Reading a nanobody interface on a HemN C-terminal domain

A lone tryptophan sits near the end of the target chain, in a helix where oily side chains mix with charged ones. The target is a HemN C-terminal domain-containing protein from Chloroflexota, possibly just one domain of it, and the binder is a 125-residue nanobody. Every structure and outcome here is a prediction model's view of the interface, not a laboratory measurement.

Target sequence: MNEKIGPELQLSETVILGLRLSEGIEAVEIQRRFGIDLLRQYRQQVAEAVSLGLLECAGSRIRLTRKGRLLGNEVFWRFLPE

Starting nanobody: DVQLVESGGGLVNPGGSLRLSCAASGRTDGINITGWFRQAPGKEREFVVAILIPGLTMDAVSLEGRFTISRDNAKNTVYLQINSLRPEDTAVYYCASSESKRYRRLFLPSLYDYWGQGTLVTVSS

Modelled complex:
């Protein structure tokens, strides 16, 4: 089994694990750690999850709604690499 | 080629726990995704949980976190820990693996190249 983690899975891991926490993730912190503008790179995925009532955004903070916590993987798969 | 052998199935009481094993052999270096599926009598095979790397797993939301996947690279073995067992968890459980990096498709059986023969879990009613 592949033991090495690529940078694309490291980002996904950080985002998904952070969303599992009630406070969610801070896109500014993702920019600091990875050099990636999360809200730009995943703009469509975030917009779709917000439109479905699964995510909410407050400034640069992204977190699951109550519905999003119940349907967590409907959000999480959007942050995996294609 | 990769061979997968599941073990650990059996009869358990409701509320109990069970640990399934999936021993992999062959050319496993190219495996990027390992997952568990299950098939209850008269139903379609359904996704349970997958592991991409240690610490990054994806489970079916309907299972309410009762199913945990882990991996022991030294033994080339993946485990499924099933807790708080319910009669509806009765099914044949299949281990599957994929050489694909199409991670967004990990819940689809068609992504998986290699399948075990399955192990039966029966939860008494």
């Amino acid at each position: 089994m592949n033991e090495k983690i690529g940078p694309e899975l490291q980002l996904s891991e950080t985002v998904i694990l952070g969303l599992r926490l009630s406070e969610g993730i801070e896109a500014v912190e993702i920019q600091r750690r990875f050099g990636i503008d999360l809200l730009r790179q995943y703009r469509q995925q975030v917009a779709e999850a917000v439109s479905l009532g699964l995510l909410e955004c407050a400034g640069s903070r992204i977190r699951l709604t109550r519905k999003g916590r119940l349907l967590g993987n409907e959000v999480f798969w959007r942050f995996l690499p294609e | 080629d990769v061979q997968l052998v599941e073990s650990g199935g059996g009869l358990v009481n409701p509320g109990g726990s069970l640990r399934l094993s999936c021993a992999a052999s062959g050319r496993t270096d190219g495996i990027n995704i390992t997952g568990w599926f299950r098939q209850a009598p008269g139903k379609e095979r359904e996704f349970v949980v997958a592991i991409l790397i240690p610490g990054l797993t994806m489970d079916a939301v309907s299972l309410e976190g009762r199913f945990t996947i882990s991996r022991d690279n030294a033994k080339n073995t993946v485990y499924l820990q099933i807790n708080s067992l319910r009669p509806e968890d009765t099914a044949v459980y299949y281990c599957a693996s994929s050489e694909s990096k199409r991670y967004r498709r990990l819940f689809l059986p068609s992504l998986y190249d290699y399948w075990g023969q399955g192990t039966l879990v029966t939860v008494s009613s």

Numbering runs sequentially along each chain, without an antibody numbering scheme. The tryptophan is target Trp77. Each round mutates the baseline, meaning the best nanobody so far, and is compared with it.

Round 1. Thr57Glu+Arg104Phe changes CDR2 and CDR3. The backbone of Thr57 hydrogen-bonds to target Arg20, while Arg104 lies against target Trp77, Leu80 and Glu82 and hydrogen-bonds to the backbone of Arg78 and Leu80. The prediction flags a large affinity loss, so the baseline stays. The variant cannot be placed reliably. Phenylalanine cannot make arginine's side-chain hydrogen bonds, a plausible cost, though Glu57 may also contribute.

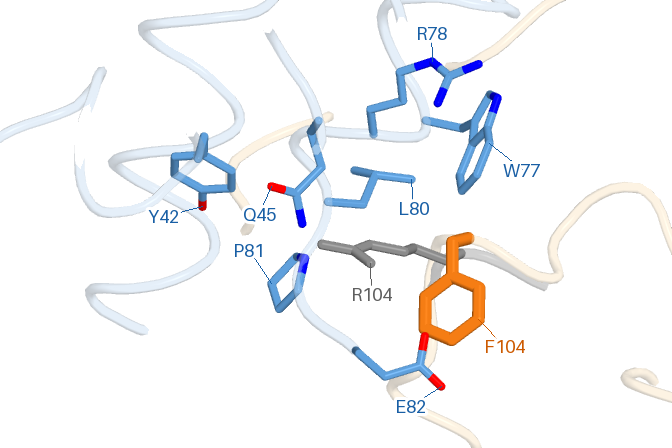
Arg104Phe laid onto the earlier pose near target Trp77, Arg78, Leu80 and Glu82, with the old side chain gray, the new one orange and target residues blue. Each close-up shows one of several predicted models, with close polar atoms joined by dashes; the text follows the consensus of the predictions, so the two can differ.

Round 2. Thr28Val+Thr57Met replaces two threonines that bond through their backbones, Thr28 in CDR1 to target Met1 and Thr57 to target Arg20. In this model, the nanobody appears to bind about as well as before, and neither mutation is kept. Val28 retains its bond, which needs no particular side chain. Met57 only grazes Arg20, while nanobody Ile53 gains contact with target Glu13.

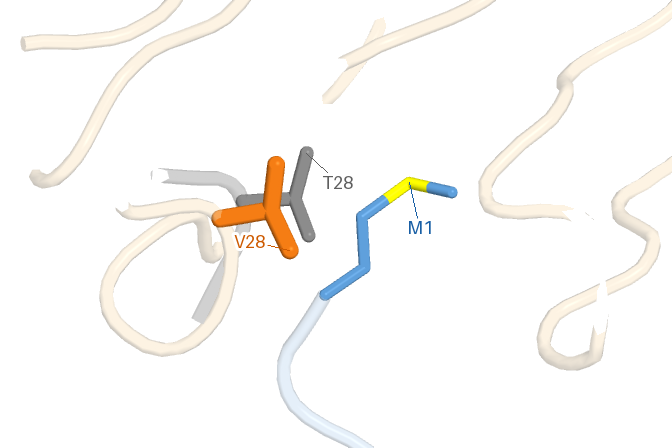
Thr28Val beside target Met1.

Round 3. Tyr103Ser+Arg105Tyr alters CDR3, where Tyr103 rests against target Leu9, Leu80 and Pro81, and Arg105 has no consistent contact. The computed binding call is weaker than the baseline, and the pair is dropped. No dependable pose emerges. Serine is probably too small to cover that hydrophobic patch, although the effect of Tyr105 cannot be separated out.

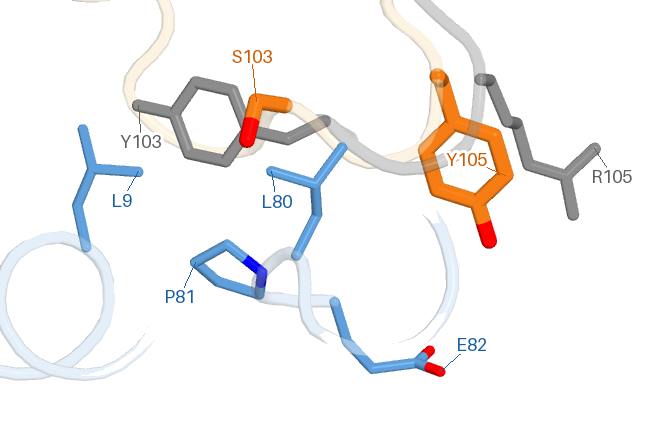
Tyr103Ser+Arg105Tyr with target Leu9, Leu80, Pro81 and Glu82.

Round 4. Thr34Ser removes a methyl group from a CDR1 residue that just brushes target Met1. The complex is predicted to be about as tight as before, so the baseline stands. Ser34 brushes Met1 too, suggesting that the methyl matters little. Other contacts shuffle, including loss of the bond between nanobody Thr57 and target Arg20, with no clear net effect.

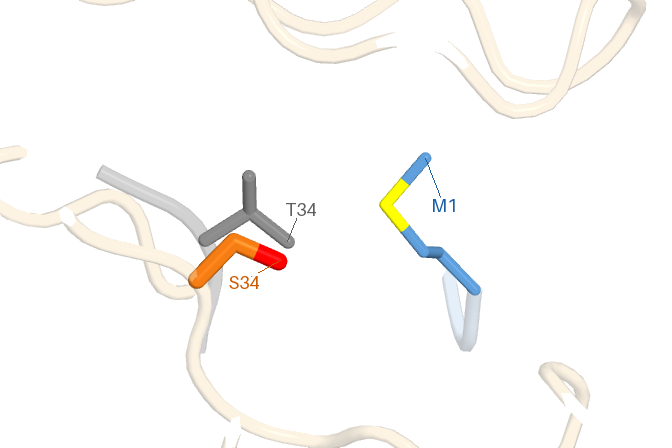
Thr34Ser beside target Met1.

Round 5. Pro54Asn+Leu106Pro changes two residues at the edge of contact, Pro54 in CDR2 near target Glu13 and Leu106 in CDR3 near target Leu80. According to the structural model, binding decreases, and the pair is set aside. The pose is uncertain, and such faint original contacts explain little. Moving proline out of one loop and into another may disturb the shape of either.

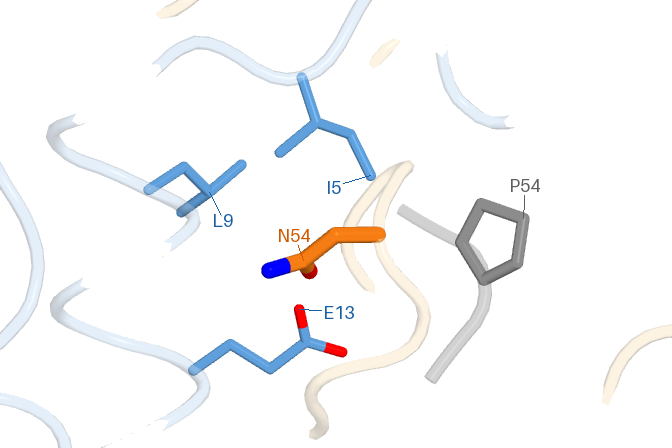
Pro54Asn near target Ile5, Leu9 and Glu13.

Round 6. Met58Glu+Tyr103Phe puts a charge where CDR2 meets target Phe76 and removes the hydroxyl from the ring against target Leu9, Leu80 and Pro81. A large predicted affinity loss is flagged, and the baseline holds. The model finds no convincing placement. Burying a carboxylate beside Phe76 seems the likelier problem, but the missing hydroxyl could matter too.

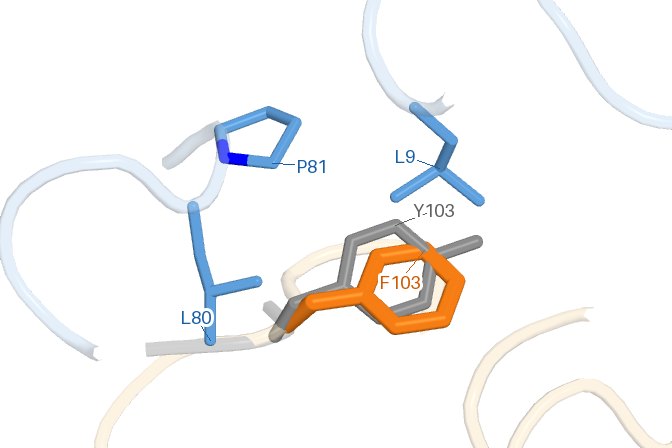
Tyr103Phe laid onto the earlier pose among target Leu9, Leu80 and Pro81.

Round 7. Leu52Ala+Arg104Leu trims a CDR2 contact with target Leu9 and replaces the arginine bonded to the backbone of target Arg78 and Leu80. In this model, the nanobody appears much worse at binding, and both are discarded. There is no trustworthy pose. As in round 1, position 104 loses its polar tip, though the smaller Ala52 offers a second explanation.

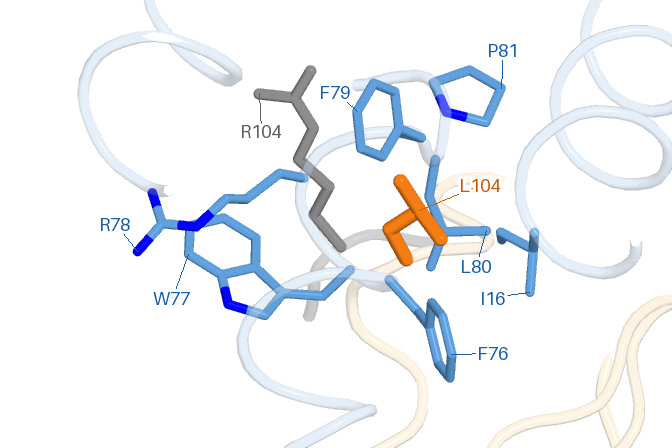
Arg104Leu laid onto the earlier pose near target Phe76, Trp77, Arg78 and Leu80.

Round 8. Leu52Thr+Tyr103Trp changes two residues that both touch target Leu9, with Tyr103 also reaching target Leu80 and Pro81. Predicted binding is weakened relative to the baseline, which remains in place. The variant does not settle into a clear pose. Threonine offers less hydrophobic surface and tryptophan needs more room, so either could spoil the fit.

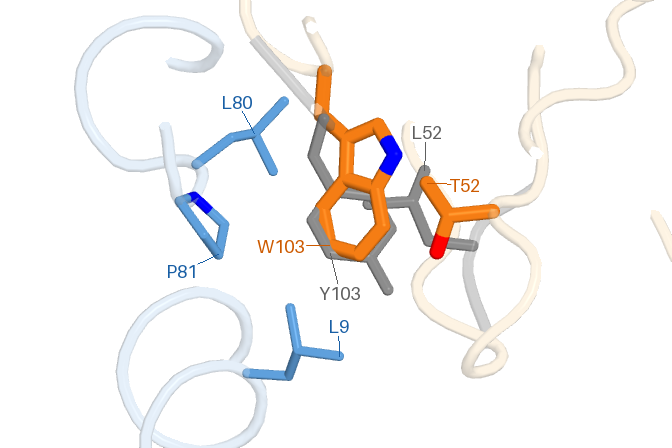
Leu52Thr+Tyr103Trp with target Leu9, Leu80 and Pro81.

Round 9. Pro54Ile+Arg104Gln replaces the proline that skims target Glu13 and the arginine lying along target Trp77, Leu80 and Glu82. The complex is predicted to be tighter, and this becomes the baseline. Ile54 reaches target Ile5, Leu9, Gln10 and Glu13. Gln104 keeps arginine's contacts, including the hydrogen bonds to target Arg78 and Leu80, and both it and nanobody Tyr103 gain backbone bonds to target Pro81. The pose shifts, bringing nanobody Leu56 against target Leu17 while CDR1 gives up contacts with target Met1 and Asn2. Broader packing and better backbone pairing may both help.

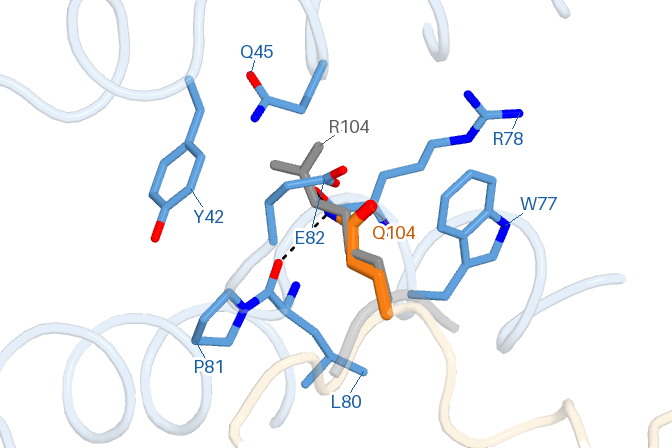
Arg104Gln beside target Trp77, Arg78, Leu80, Pro81 and Glu82.

Round 10. Gly30Ser+Glu99Leu changes a CDR1 and a CDR3 residue, neither in regular contact with the target. According to the structural model, binding increases, and both are carried forward. Ser30 lightly touches target Lys4, Leu99 still makes no lasting contact, and nanobody Arg102 now meets target Glu82. These contacts hardly explain the gain, which may come from loop shape.

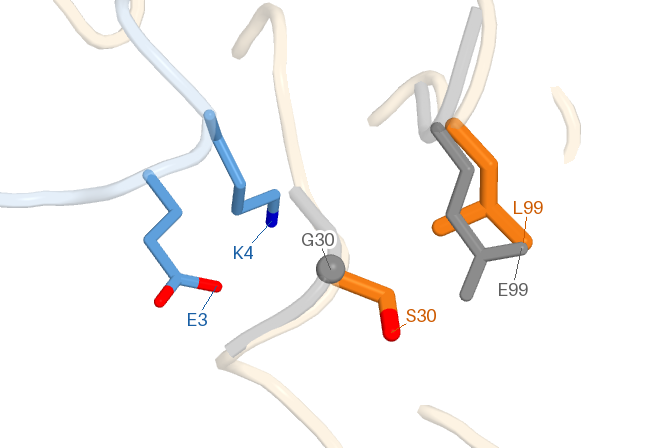
Gly30Ser+Glu99Leu with target Glu3 and Lys4.

Round 11. Ile53Glu+Arg102Met replaces a CDR2 residue against target Lys4 and Ile5, and the CDR3 arginine against target Glu82. The prediction flags a large affinity loss, so the baseline stays. No reliable pose is found. Glutamate might pair with Lys4 but is a poor neighbor for Ile5, and methionine removes a positive charge near Glu82. Either could be responsible.

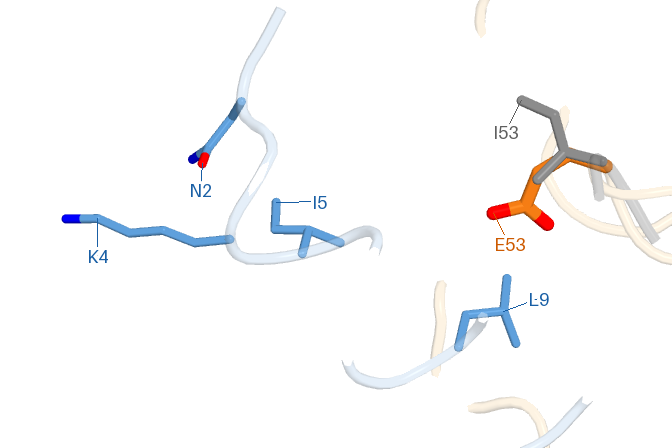
Ile53Glu near target Asn2, Lys4, Ile5 and Leu9.

Round 12. Asp29Phe+Ile54Ser changes a CDR1 residue whose backbone bonds to target Lys4, and the isoleucine spanning target Ile5, Leu9, Gln10 and Glu13. In this model, the nanobody appears worse at binding, and the pair is dropped. Phe29 makes no stable contact. Ser54 still touches Ile5 and hydrogen-bonds to Glu13, but that bond apparently cannot offset the contacts lost at the two positions.

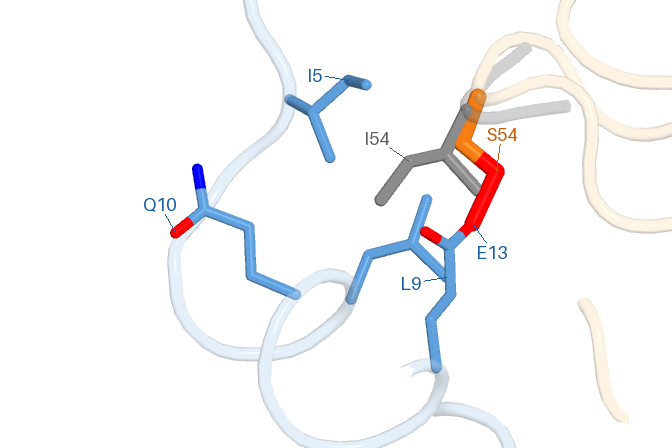
Ile54Ser among target Ile5, Leu9, Gln10 and Glu13.

Round 13. Met58Leu+Leu106His replaces the methionine now lying against target Asn73, Phe76, Trp77 and Leu80, and the leucine at the fringe of target Leu80. The computed binding call is improved, making this the baseline. Leu58 stays hydrophobic but touches only Asn73 and Leu80. His106 hydrogen-bonds to Asn73, while nanobody Asp59 loses its own bond there and contacts with target Lys4 fall away. The histidine bond may help, or leucine may simply fit better.

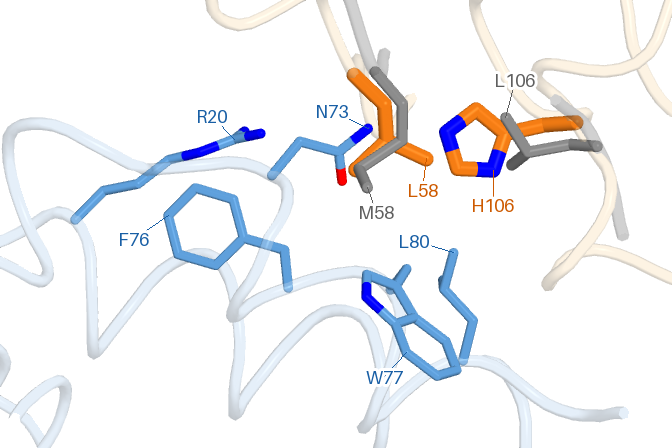
Met58Leu+Leu106His with target Asn73, Phe76, Trp77 and Leu80.

Round 14. Leu56Val shortens a CDR2 side chain that lies across target Glu13, Ile16 and Leu17. The complex is predicted to be far less tight, and leucine stays. Val56 reaches only Ile16, and other contacts slip, including the backbone bond between nanobody Tyr103 and target Pro81. This single mutation shows that being hydrophobic is not enough in the model: leucine's reach along the helix seems to steady the wider interface.

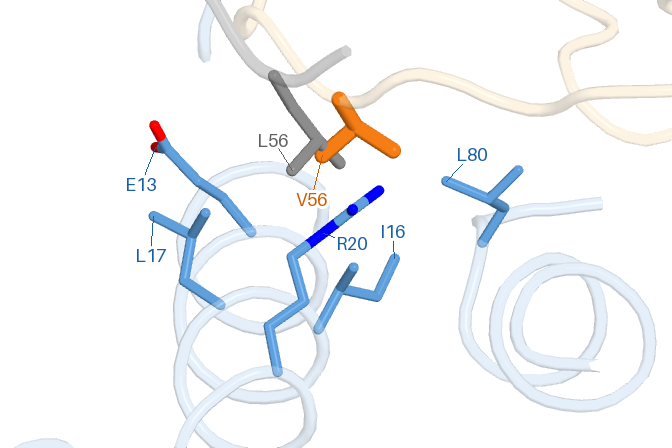
Leu56Val against target Glu13, Ile16 and Leu17.

Round 15. Ile54Asn+His106Pro removes the isoleucine against target Ile5, Leu9, Gln10 and Glu13, and the histidine bonded to target Asn73. According to the structural model, binding decreases sharply, and neither is kept. As with the same two residues in round 5, the pose is unresolved. Asparagine probably suits the oily patch poorly, and proline cannot donate a hydrogen bond.

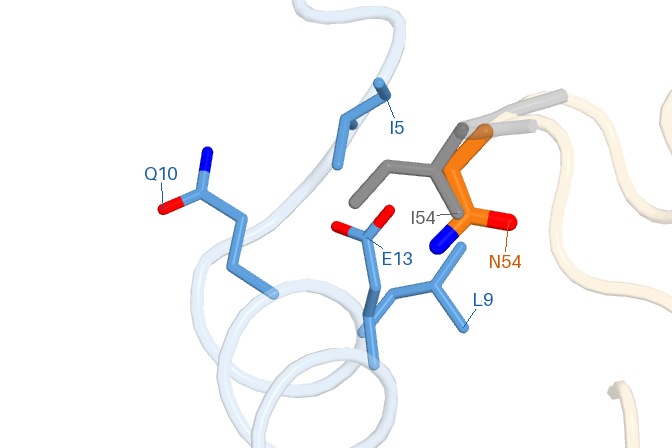
Ile54Asn near target Ile5, Leu9, Gln10 and Glu13.

Round 16. Ile53Leu+Leu58Glu changes the CDR2 residues touching target Ile5 and target Asn73 and Leu80, respectively. A large predicted affinity loss is flagged, leaving the baseline as it is. The model cannot place the variant with confidence. Glu58 has now accompanied two large losses, which suggests that charge is unwelcome there, although it is not tested alone.

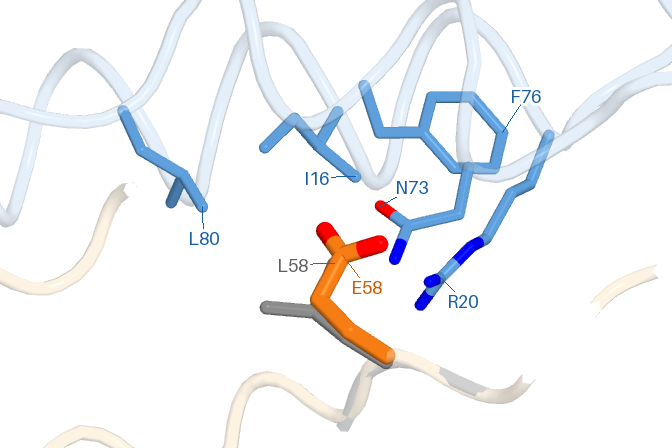
Leu58Glu laid onto the earlier pose among target Ile16, Arg20, Asn73, Phe76 and Leu80.

Round 17. Ile54Pro+Gln104Arg restores two starting residues, replacing the isoleucine around target Leu9 and the glutamine along target Trp77 and Leu80 to Glu82. In this model, the nanobody appears much worse at binding, so the reversal is discarded. Pro54 only skims target Glu13. Arg104 forms a salt bridge with Glu82, but loses Trp77 and the backbone bond to Pro81. Nanobody Leu56, Tyr103 and His106 also lose contacts. The salt bridge apparently cannot make up for all this.

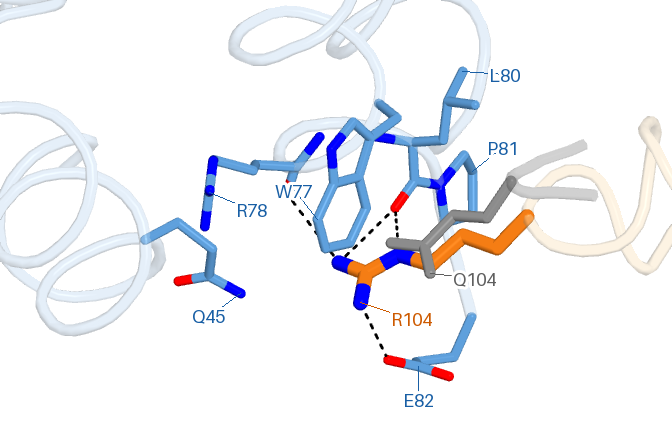
Gln104Arg beside target Trp77, Arg78, Leu80, Pro81 and Glu82.

Round 18. Phe107Met changes a CDR3 residue with no persistent target contact. Predicted binding is improved relative to the baseline, and the mutation is kept. Met107 settles against target Trp77, perhaps because a flexible chain reaches where a rigid ring cannot. Nanobody Leu58 also gains target Phe76, and nanobody Asp29 and Ile53 regain target Lys4.

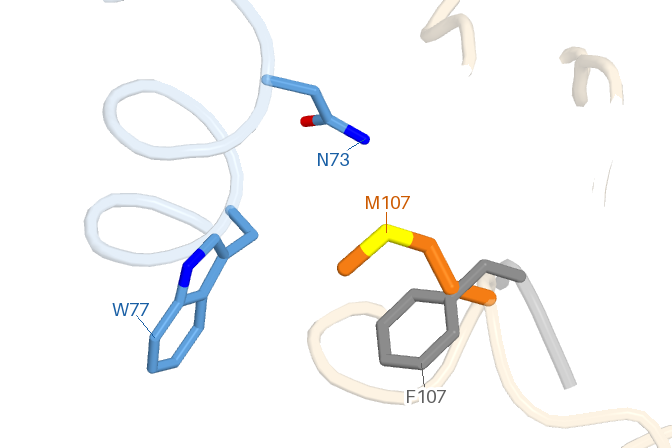
Phe107Met with target Asn73 and Trp77.

The best design overall carries Gly30Ser+Pro54Ile+Met58Leu+Glu99Leu+Arg104Gln+Leu106His+Phe107Met. It is predicted to bind far better than the starting nanobody, with a confidently modelled interface.

Final nanobody: DVQLVESGGGLVNPGGSLRLSCAASGRTDSINITGWFRQAPGKEREFVVAILIIGLTLDAVSLEGRFTISRDNAKNTVYLQINSLRPEDTAVYYCASSLSKRYQRHMLPSLYDYWGQGTLVTVSS

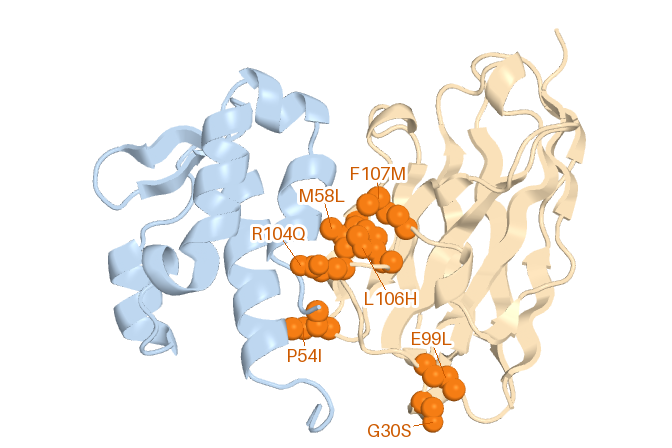
The whole final complex, with the target pale blue, the nanobody pale orange and side chains that differ from the start as orange spheres.

The predictions favor a binder whose CDR2 and CDR3 carry the interface. In CDR2, they favor hydrophobic side chains with enough reach: Ile54 against target Ile5, Leu9, Gln10 and Glu13, Leu56 across target Glu13, Ile16 and Leu17, and Leu58 against target Asn73, Phe76 and Leu80. In CDR3, they favor Tyr103 over target Leu9, Leu80 and Pro81, a polar Gln104 bonding to the target backbone around Leu80, His106 bonding to target Asn73, and a flexible Met107 against target Trp77.

The clearest thing to avoid is shortening nanobody Leu56 to valine. Evidence from paired mutations also argues, less firmly, against glutamate at nanobody positions 53 or 58, small or polar replacements at 52 or 54, purely hydrophobic residues at 104, proline at 106, and replacing Tyr103.